A binder that settles onto a mixed surface of charged, polar and hydrophobic groups must repay each of them for the water it displaces. The surface here belongs to a GCN5-related N-acetyltransferase from Acidiphilium, and the binder is a 67-residue minibinder with two helices joined by a loop. All structures and effects on binding are computed predictions, not measurements.

Target sequence: MHDRTGLTGTPPVAVRLVTARLRLAPLAIADAAELAAVTDHPIITGRIDFLSSPFGPAQARALIESAPGFHGIRLAADGQLIGLLGAHRGPTDGGGSAIEIGYWIGPAFQRCGYAREALTAMLRALHGEIVFAECHPANIPSWSLLRAVGFEPTGRAGKREGRERLSYVPPA

Starting binder: SEAERREIEQRYRDAQVLLASLQEKQRRLAASGESSGEGPWQEMSVDEHIEKVERLLEKLERELAAV

A model of the two together, with the target as the first chain:
Amino acid sequence: MHDRTGLTGTPPVAVRLVTARLRLAPLAIADAAELAAVTDHPIITGRIDFLSSPFGPAQARALIESAPGFHGIRLAADGQLIGLLGAHRGPTDGGGSAIEIGYWIGPAFQRCGYAREALTAMLRALHGEIVFAECHPANIPSWSLLRAVGFEPTGRAGKREGRERLSYVPPA
Amino acid sequence: SEAERREIEQRYRDAQVLLASLQEKQRRLAASGESSGEGPWQEMSVDEHIEKVERLLEKLERELAAV
């Protein structure tokens, strides 16, 4: 082992993307109040273990600062922050790195195809990377979305109780 | 500078607020015996997030001492 690969020195994911309806960019501290407003709902905070309830601006500022890889999902038409997409790089068993994808969409913006649109754009931008997600199989909406955008179940347990790991398989 | 000190102090208070909130979440999850794992994707467990926030607090303490 002659250098520090996969565990140190690999830059975090920080991308700026434009789609038909969305803009994605790394979250900044200045975005915290908007992030809190779209996130602080029981449908979101009650279902994501690392989100507190309440989730106010102070919690949002600290979340954004606590780890790299959080991106804001904004409507291109008016800049409204509608959710978050996390793309978090970590080490693999083979000495390289992999990127874990996670997201949430504010309740008022769900079922509009935004999560699919954001994921599709991010996965294209991460071409050549090892990308995975963890999802509880009983979470049918998220499981179906992951499958639809190209993730395949690995049959292996995830790091978190009840979740299975899915790997992104790019199109041929 | 004094502006720099105030900024670091605000970031420190924010991290303390988040930590307290996560510790309460951790207690609720332990008491119920049930994960909320059926929601959207989770990047980390509550325990992992607490660790990240604790490291952030340590970093900010060092930054404040250096100002």
């Amino acid at each position: 082992m002659h250098d520090r690969t996969g565990l140190t020195g690999t830059p975090p994911v920080a991308v700026r993307l434009v789609t038909a309806r969305l803009r994605l960019a790394p979250l900044a501290i200045a975005d915290a109040a908007e992030l809190a407003a779209v996130t602080d709902h029981p449908i979101i905070t009650g279902r994501i273990d690392f989100l507190s309830s309440p989730f106010g601006p102070a919690q949002a500022r600290a979340l954004i600062e606590s780890a790299p890889g959080f991106h804001g999902i904004r409507l291109a038409a008016d800049g409204q922050l509608i959710g978050l997409l996390g793309a978090h790089r970590g080490p693999t068993d083979g000495g390289g790195s992999a990127i874990e994808i996670g997201y949430w969409i504010g309740p008022a913006f769900q079922r509009c195809g935004y999560a699919r649109e954001a994921l599709t754009a991010m996965l294209r931008a991460l071409h050549g990377e090892i990308v995975f997600a963890e999802c509880h199989p009983a979470n049918i909406p998220s499981w179906s979305l992951l499958r639809a955008v190209g993730f395949e179940p690995t049959g292996r347990a995830g790091k978190r109780e009840g979740r299975e790991r899915l790997s992104y398989v790019p199109p041929a | 500078s004094e502006a720099e000190r105030r900024e670091i102090e605000q970031r420190y208070r924010d991290a303390q607020v988040l930590l307290a909130s996560l510790q309460e979440k951790q207690r609720r999850l332990a008491a119920s015996g049930e994960s909320s794992g059926e929601g959207p994707w989770q990047e980390m467990s509550v325990d992992e997030h607490i660790e990240k926030v604790e490291r952030l607090l340590e970093k900010l303490e060092r930054e404040l001492a250096a100002v």

Each design makes its swaps in the template, the best binder so far.

The first design combines L29H and E43D. Binder L29 rests against target D49, while loop residue E43 meets target F50 and H88 and hydrogen-bonds through its backbone to R160. This variant is predicted to bind worse, so the template stands. H29 bonds to target D49, and D43 lies against target H88 and E100, losing F50 and R160. Placing an acid beside an acid may be costly, although neither swap is tested alone.

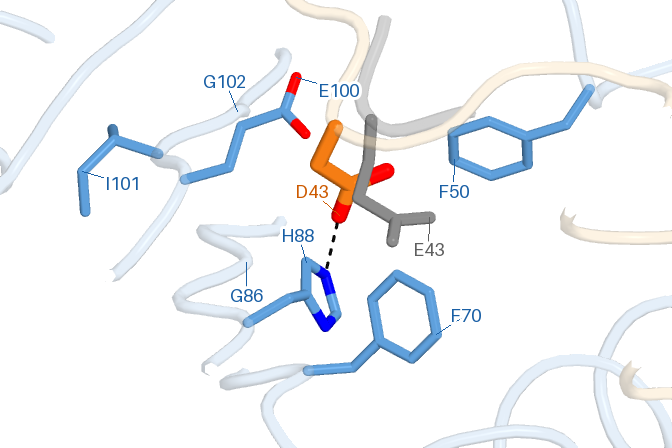
E43D near target F50, H88 and E100, with the old side chain gray, the new one orange and target residues blue. Throughout, dashed lines are the polar contacts of just the one model drawn; a bond that most other predictions lack is treated as absent in the text.

K52L replaces a lysine in the second helix that only grazes target S66 and A67. With this swap, the binder is expected to hold more tightly, and it becomes the template. The leucine grazes the same residues, so the contacts do not explain the gain.

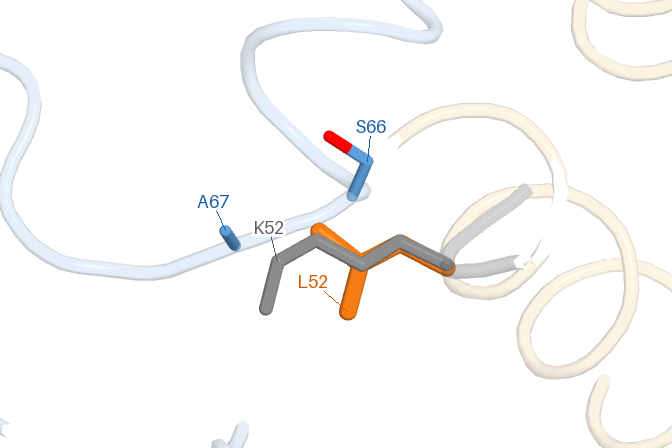
K52L beside target S66 and A67.

P40G, W41K and E43F change the loop together. Binder P40 touches target Y103, W41 fills a largely hydrophobic pocket that includes target F50, F70, L84 and W104, and E43 sits beside target E100. The prediction is a gain in affinity, and all three swaps are kept. F43 takes over the pocket, K41 moves against target I48, and G40 makes a backbone hydrogen bond with target H136. The set plausibly keeps an aromatic ring buried while relieving repulsion between acids, but no single swap can take the credit.

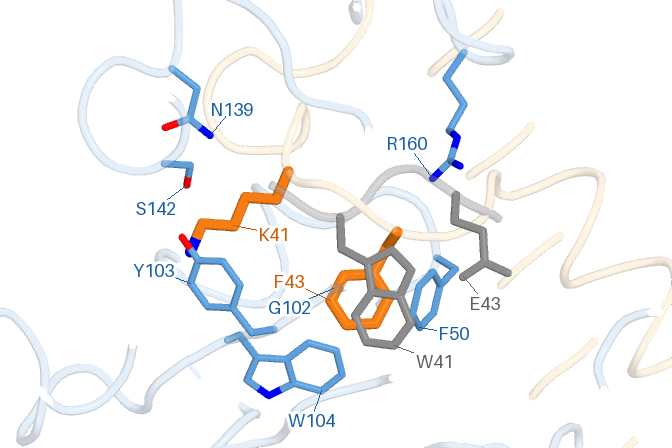
E43F and W41K with target F50, Y103 and W104.

S36H replaces a loop serine that hydrogen-bonds to target D49. Predicted affinity stays about level with the template, which is retained. The histidine loses that bond and only brushes target H136, suggesting that the bond contributes little.

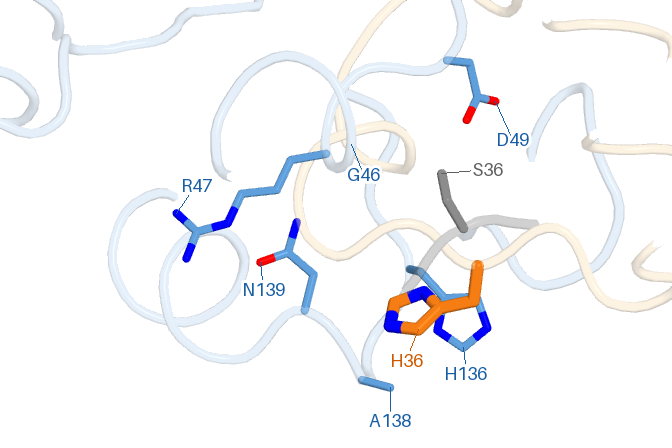
S36H near target D49 and H136.

G39E, F43Y and L56K come together. Binder G39 lies at the edge of target R47, F43 occupies the pocket, and L56 rests on target E65 and S66. The swaps are expected to lower affinity sharply and are dropped. The binder cannot be placed reliably on the target, so no contacts are available to assign blame.

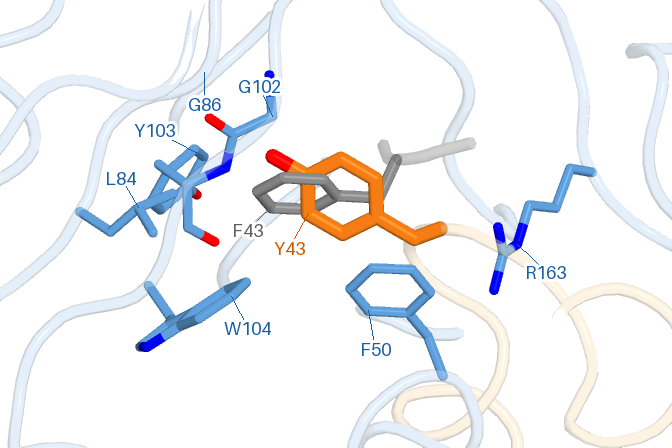
F43Y among target F50, L84, Y103 and W104.

Q26R and E38R alter a first-helix glutamine with no lasting target contact and a loop glutamate that skims target R47 and N139. The binder bearing both is predicted to stick better than the template, and replaces it. R26 still lacks a steady partner, and R38 only brushes target H136. Elsewhere, binder E48 gains a salt bridge to target R160 and binder H49 bonds to the backbone of target F50, while some packing is lost. The benefit may be indirect, through overall charge or loop position.

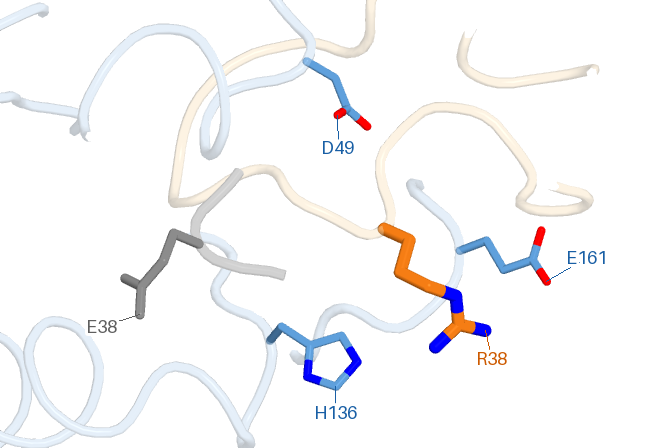
E38R near target D49, H136 and E161, with the old binder laid onto the new pose.

G40S adds a small side chain where the loop passes lightly over target R47, H136 and N139. This variant is computed to bind about the same, and glycine stays. Serine also makes only glancing contacts, which suggests there is room to spare.

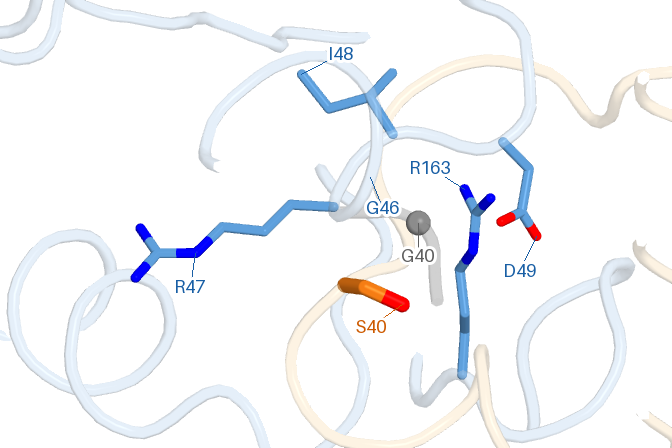
G40S near target R47, I48 and D49.

F43H changes the ring that sits among target F50, F70, L84, Y103 and W104. With histidine in place, the binder is expected to hold more loosely, so phenylalanine remains. H43 stays in the pocket and meets target H88 but loses L84, G86 and Y103. A smaller, more polar ring probably fills this hydrophobic space less well.

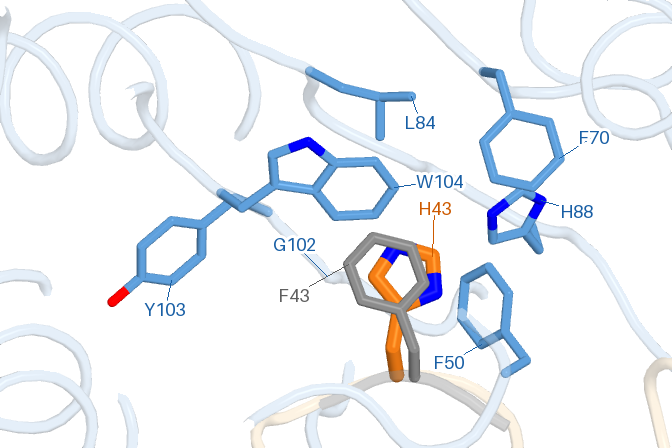
F43H among target F50, F70, H88 and W104.

D14E, L18M and L52V span both helices. Binder D14 forms a salt bridge with target R61, L18 lies on target Q59, A62 and L63, and L52 grazes target S66 and A67. The prediction is a large loss of affinity, and the template stands. No dependable bound arrangement emerges, leaving the cause open. Chemically conservative swaps are not necessarily safe.

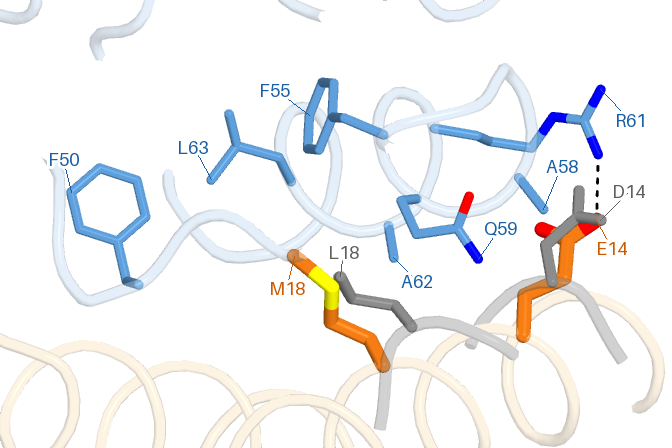
L18M and D14E with target Q59, R61, A62 and L63.

L18Q, G40E and H49M touch each segment of the binder. L18 sits on the target helix carrying Q59, G40 skims target R47, and H49 contacts target F50 and L63 while bonding to the F50 backbone. Modelled affinity stays roughly level, and the swaps are not kept. E40 gains a salt bridge to target R47, but Q18 loses target L63 and M49 cannot keep the hydrogen bond. Gains and losses may cancel.

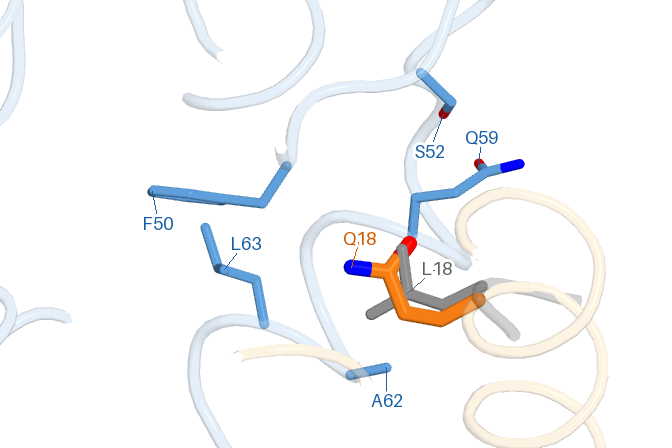
L18Q beside target Q59, A62 and L63.

K25M replaces a first-helix lysine that hydrogen-bonds to the backbone of target T45, I48 and L51. The swap is expected to lower affinity greatly and is discarded. Methionine makes only faint contact with target D49 and L51. It has a similar reach but no ammonium group to donate bonds to backbone carbonyls, which likely accounts for the loss.

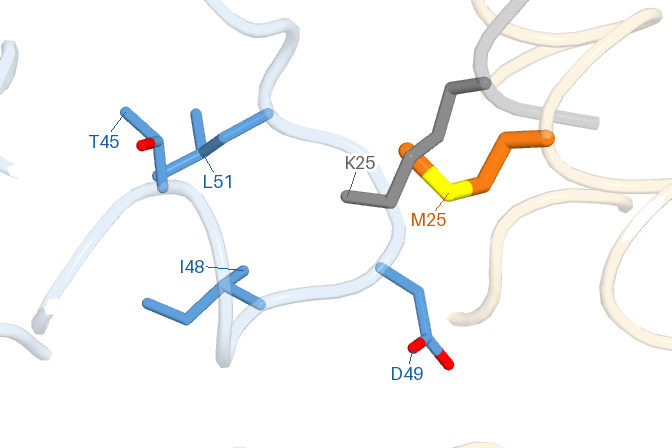
K25M with target T45, I48, D49 and L51.

S21H, a helical turn away, replaces a serine that hydrogen-bonds to target Q59. The binder bearing it is predicted to stick far worse than the template, so serine stays. H21 leans on target P54, the Q59 bond disappears, and binder V17 and D14 lose packing against the target helix. The bulkier ring may pry the helices apart.

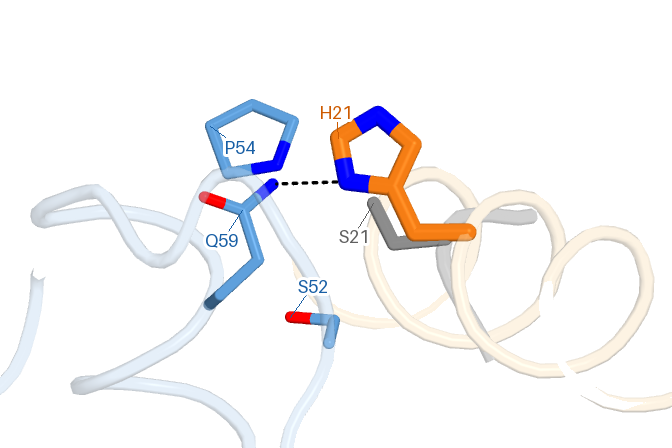
S21H near target S52, P54 and Q59.

L60H changes a second-helix leucine that scarcely reaches target E65. This variant is computed to bind about the same and is set aside. Histidine does hydrogen-bond to target E65, but a bond at the rim may do little more than replace one to water.

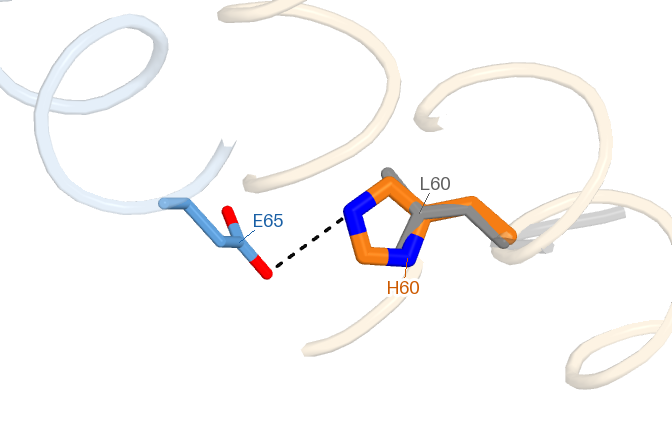
L60H beside target E65.

G40A puts a methyl group on the loop glycine that skims target R47, H136 and N139. With it, the binder is expected to hold much as before, and the template is unchanged. Alanine only brushes target R47, D49 and R163, again suggesting a tolerant position.

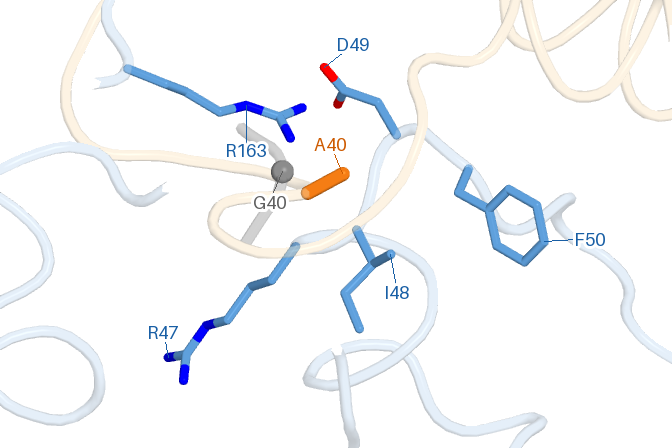
G40A near target R47, D49 and R163.

D14E and L22F both lie in the first helix, where D14 contacts target A58 and pairs with R61, and L22 grazes target F50 and S52. The prediction is a steep loss of affinity, and neither is kept. The complex is too uncertain to read. Both designs containing D14E fare badly, which casts suspicion on the longer acid, but its companion swaps could be responsible.

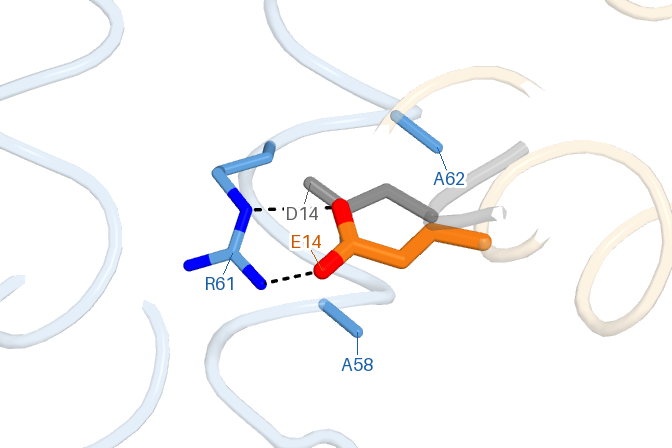
D14E with target A58, R61 and A62.

L56R replaces the leucine lying on target E65 and S66. Predicted affinity sinks far below that of the template, which keeps its leucine. Arginine forms a salt bridge with target E65, yet no longer packs there, and binder L18 and F43 each lose some packing. An exposed charge pair seems a poor trade for a snug fit, a reading consistent with the earlier design containing L56K.

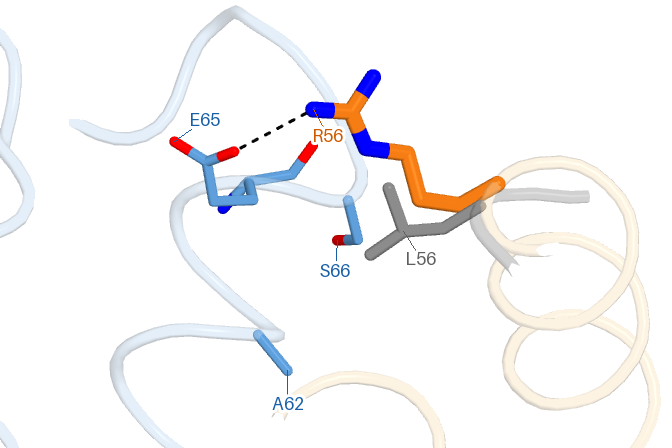
L56R beside target A62, E65 and S66.

G37N changes a loop glycine whose backbone bonds to target D49. The swap is expected to leave affinity essentially intact and is not carried forward. Asparagine loses the bond and lightly touches target D49, H136 and E161, so that bond appears dispensable.

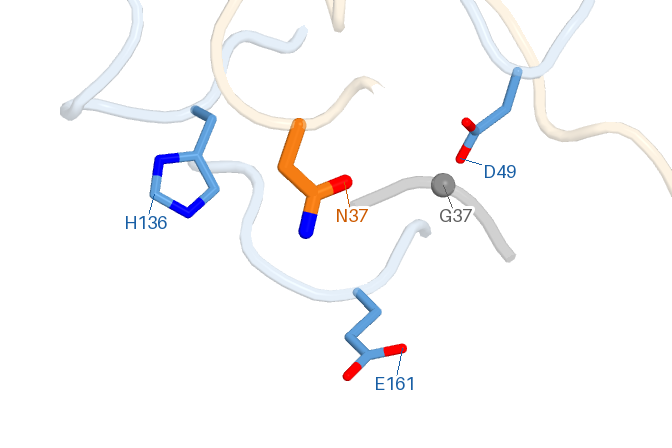
G37N near target D49, H136 and E161, with the old binder laid onto the new pose.

R38M and F43Y alter the arginine that brushes target H136 and the phenylalanine in the pocket. The binder bearing both is predicted to stick about as well as the template, which is retained. M38 remains peripheral, while Y43 hydrogen-bonds to target H88 and gives up F70, L84, G86 and Y103. New polar contacts may offset the lost packing. Tyrosine alone is therefore unlikely to explain the earlier collapse alongside G39E and L56K.

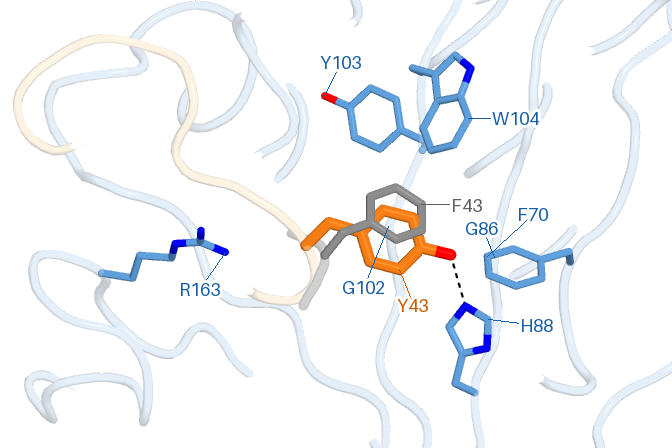
F43Y among target F70, H88, Y103 and W104.

The best design overall carries Q26R, E38R, P40G, W41K, E43F and K52L. It is predicted to bind far better than the start, and its interface is modelled with confidence.

Final binder: SEAERREIEQRYRDAQVLLASLQEKRRRLAASGESSGRGGKQFMSVDEHIELVERLLEKLERELAAV

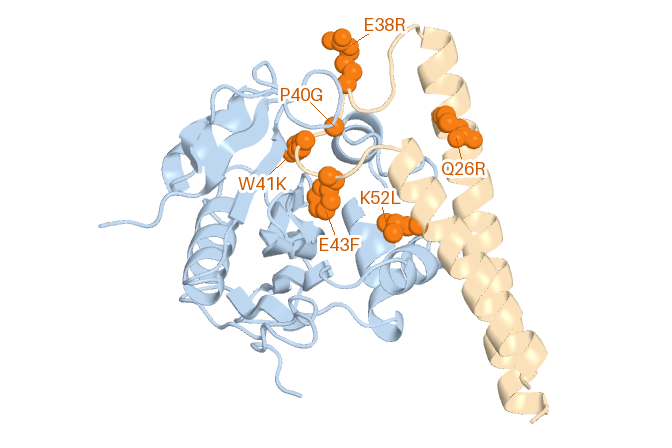
The whole final complex, with the target pale blue, the binder pale orange and side chains that differ from the start as orange spheres.

The predictions favor a binder that places a large aromatic ring at position 43, in the pocket lined by target F50, F70, L84, Y103 and W104. Phenylalanine suits it, tyrosine appears tolerable, and histidine falls short. On the binder's first helix, they favor lysine at 25 to bond with the target backbone and a small serine at 21 to meet target Q59. Aspartate at 14, paired with target R61, is prudent to keep, although it is never tested alone. On the second helix, they favor leucine at 56 against target E65 and S66, and leucine over lysine at 52. Arginines at binder positions 26 and 38 help as a pair, for uncertain reasons, while positions 36, 37, 40 and 60 accept the swaps tried with little change. The things to avoid are added bulk at 21, loss of the ammonium group at 25, a long charged side chain at 56 and, probably, an acid beside target E100.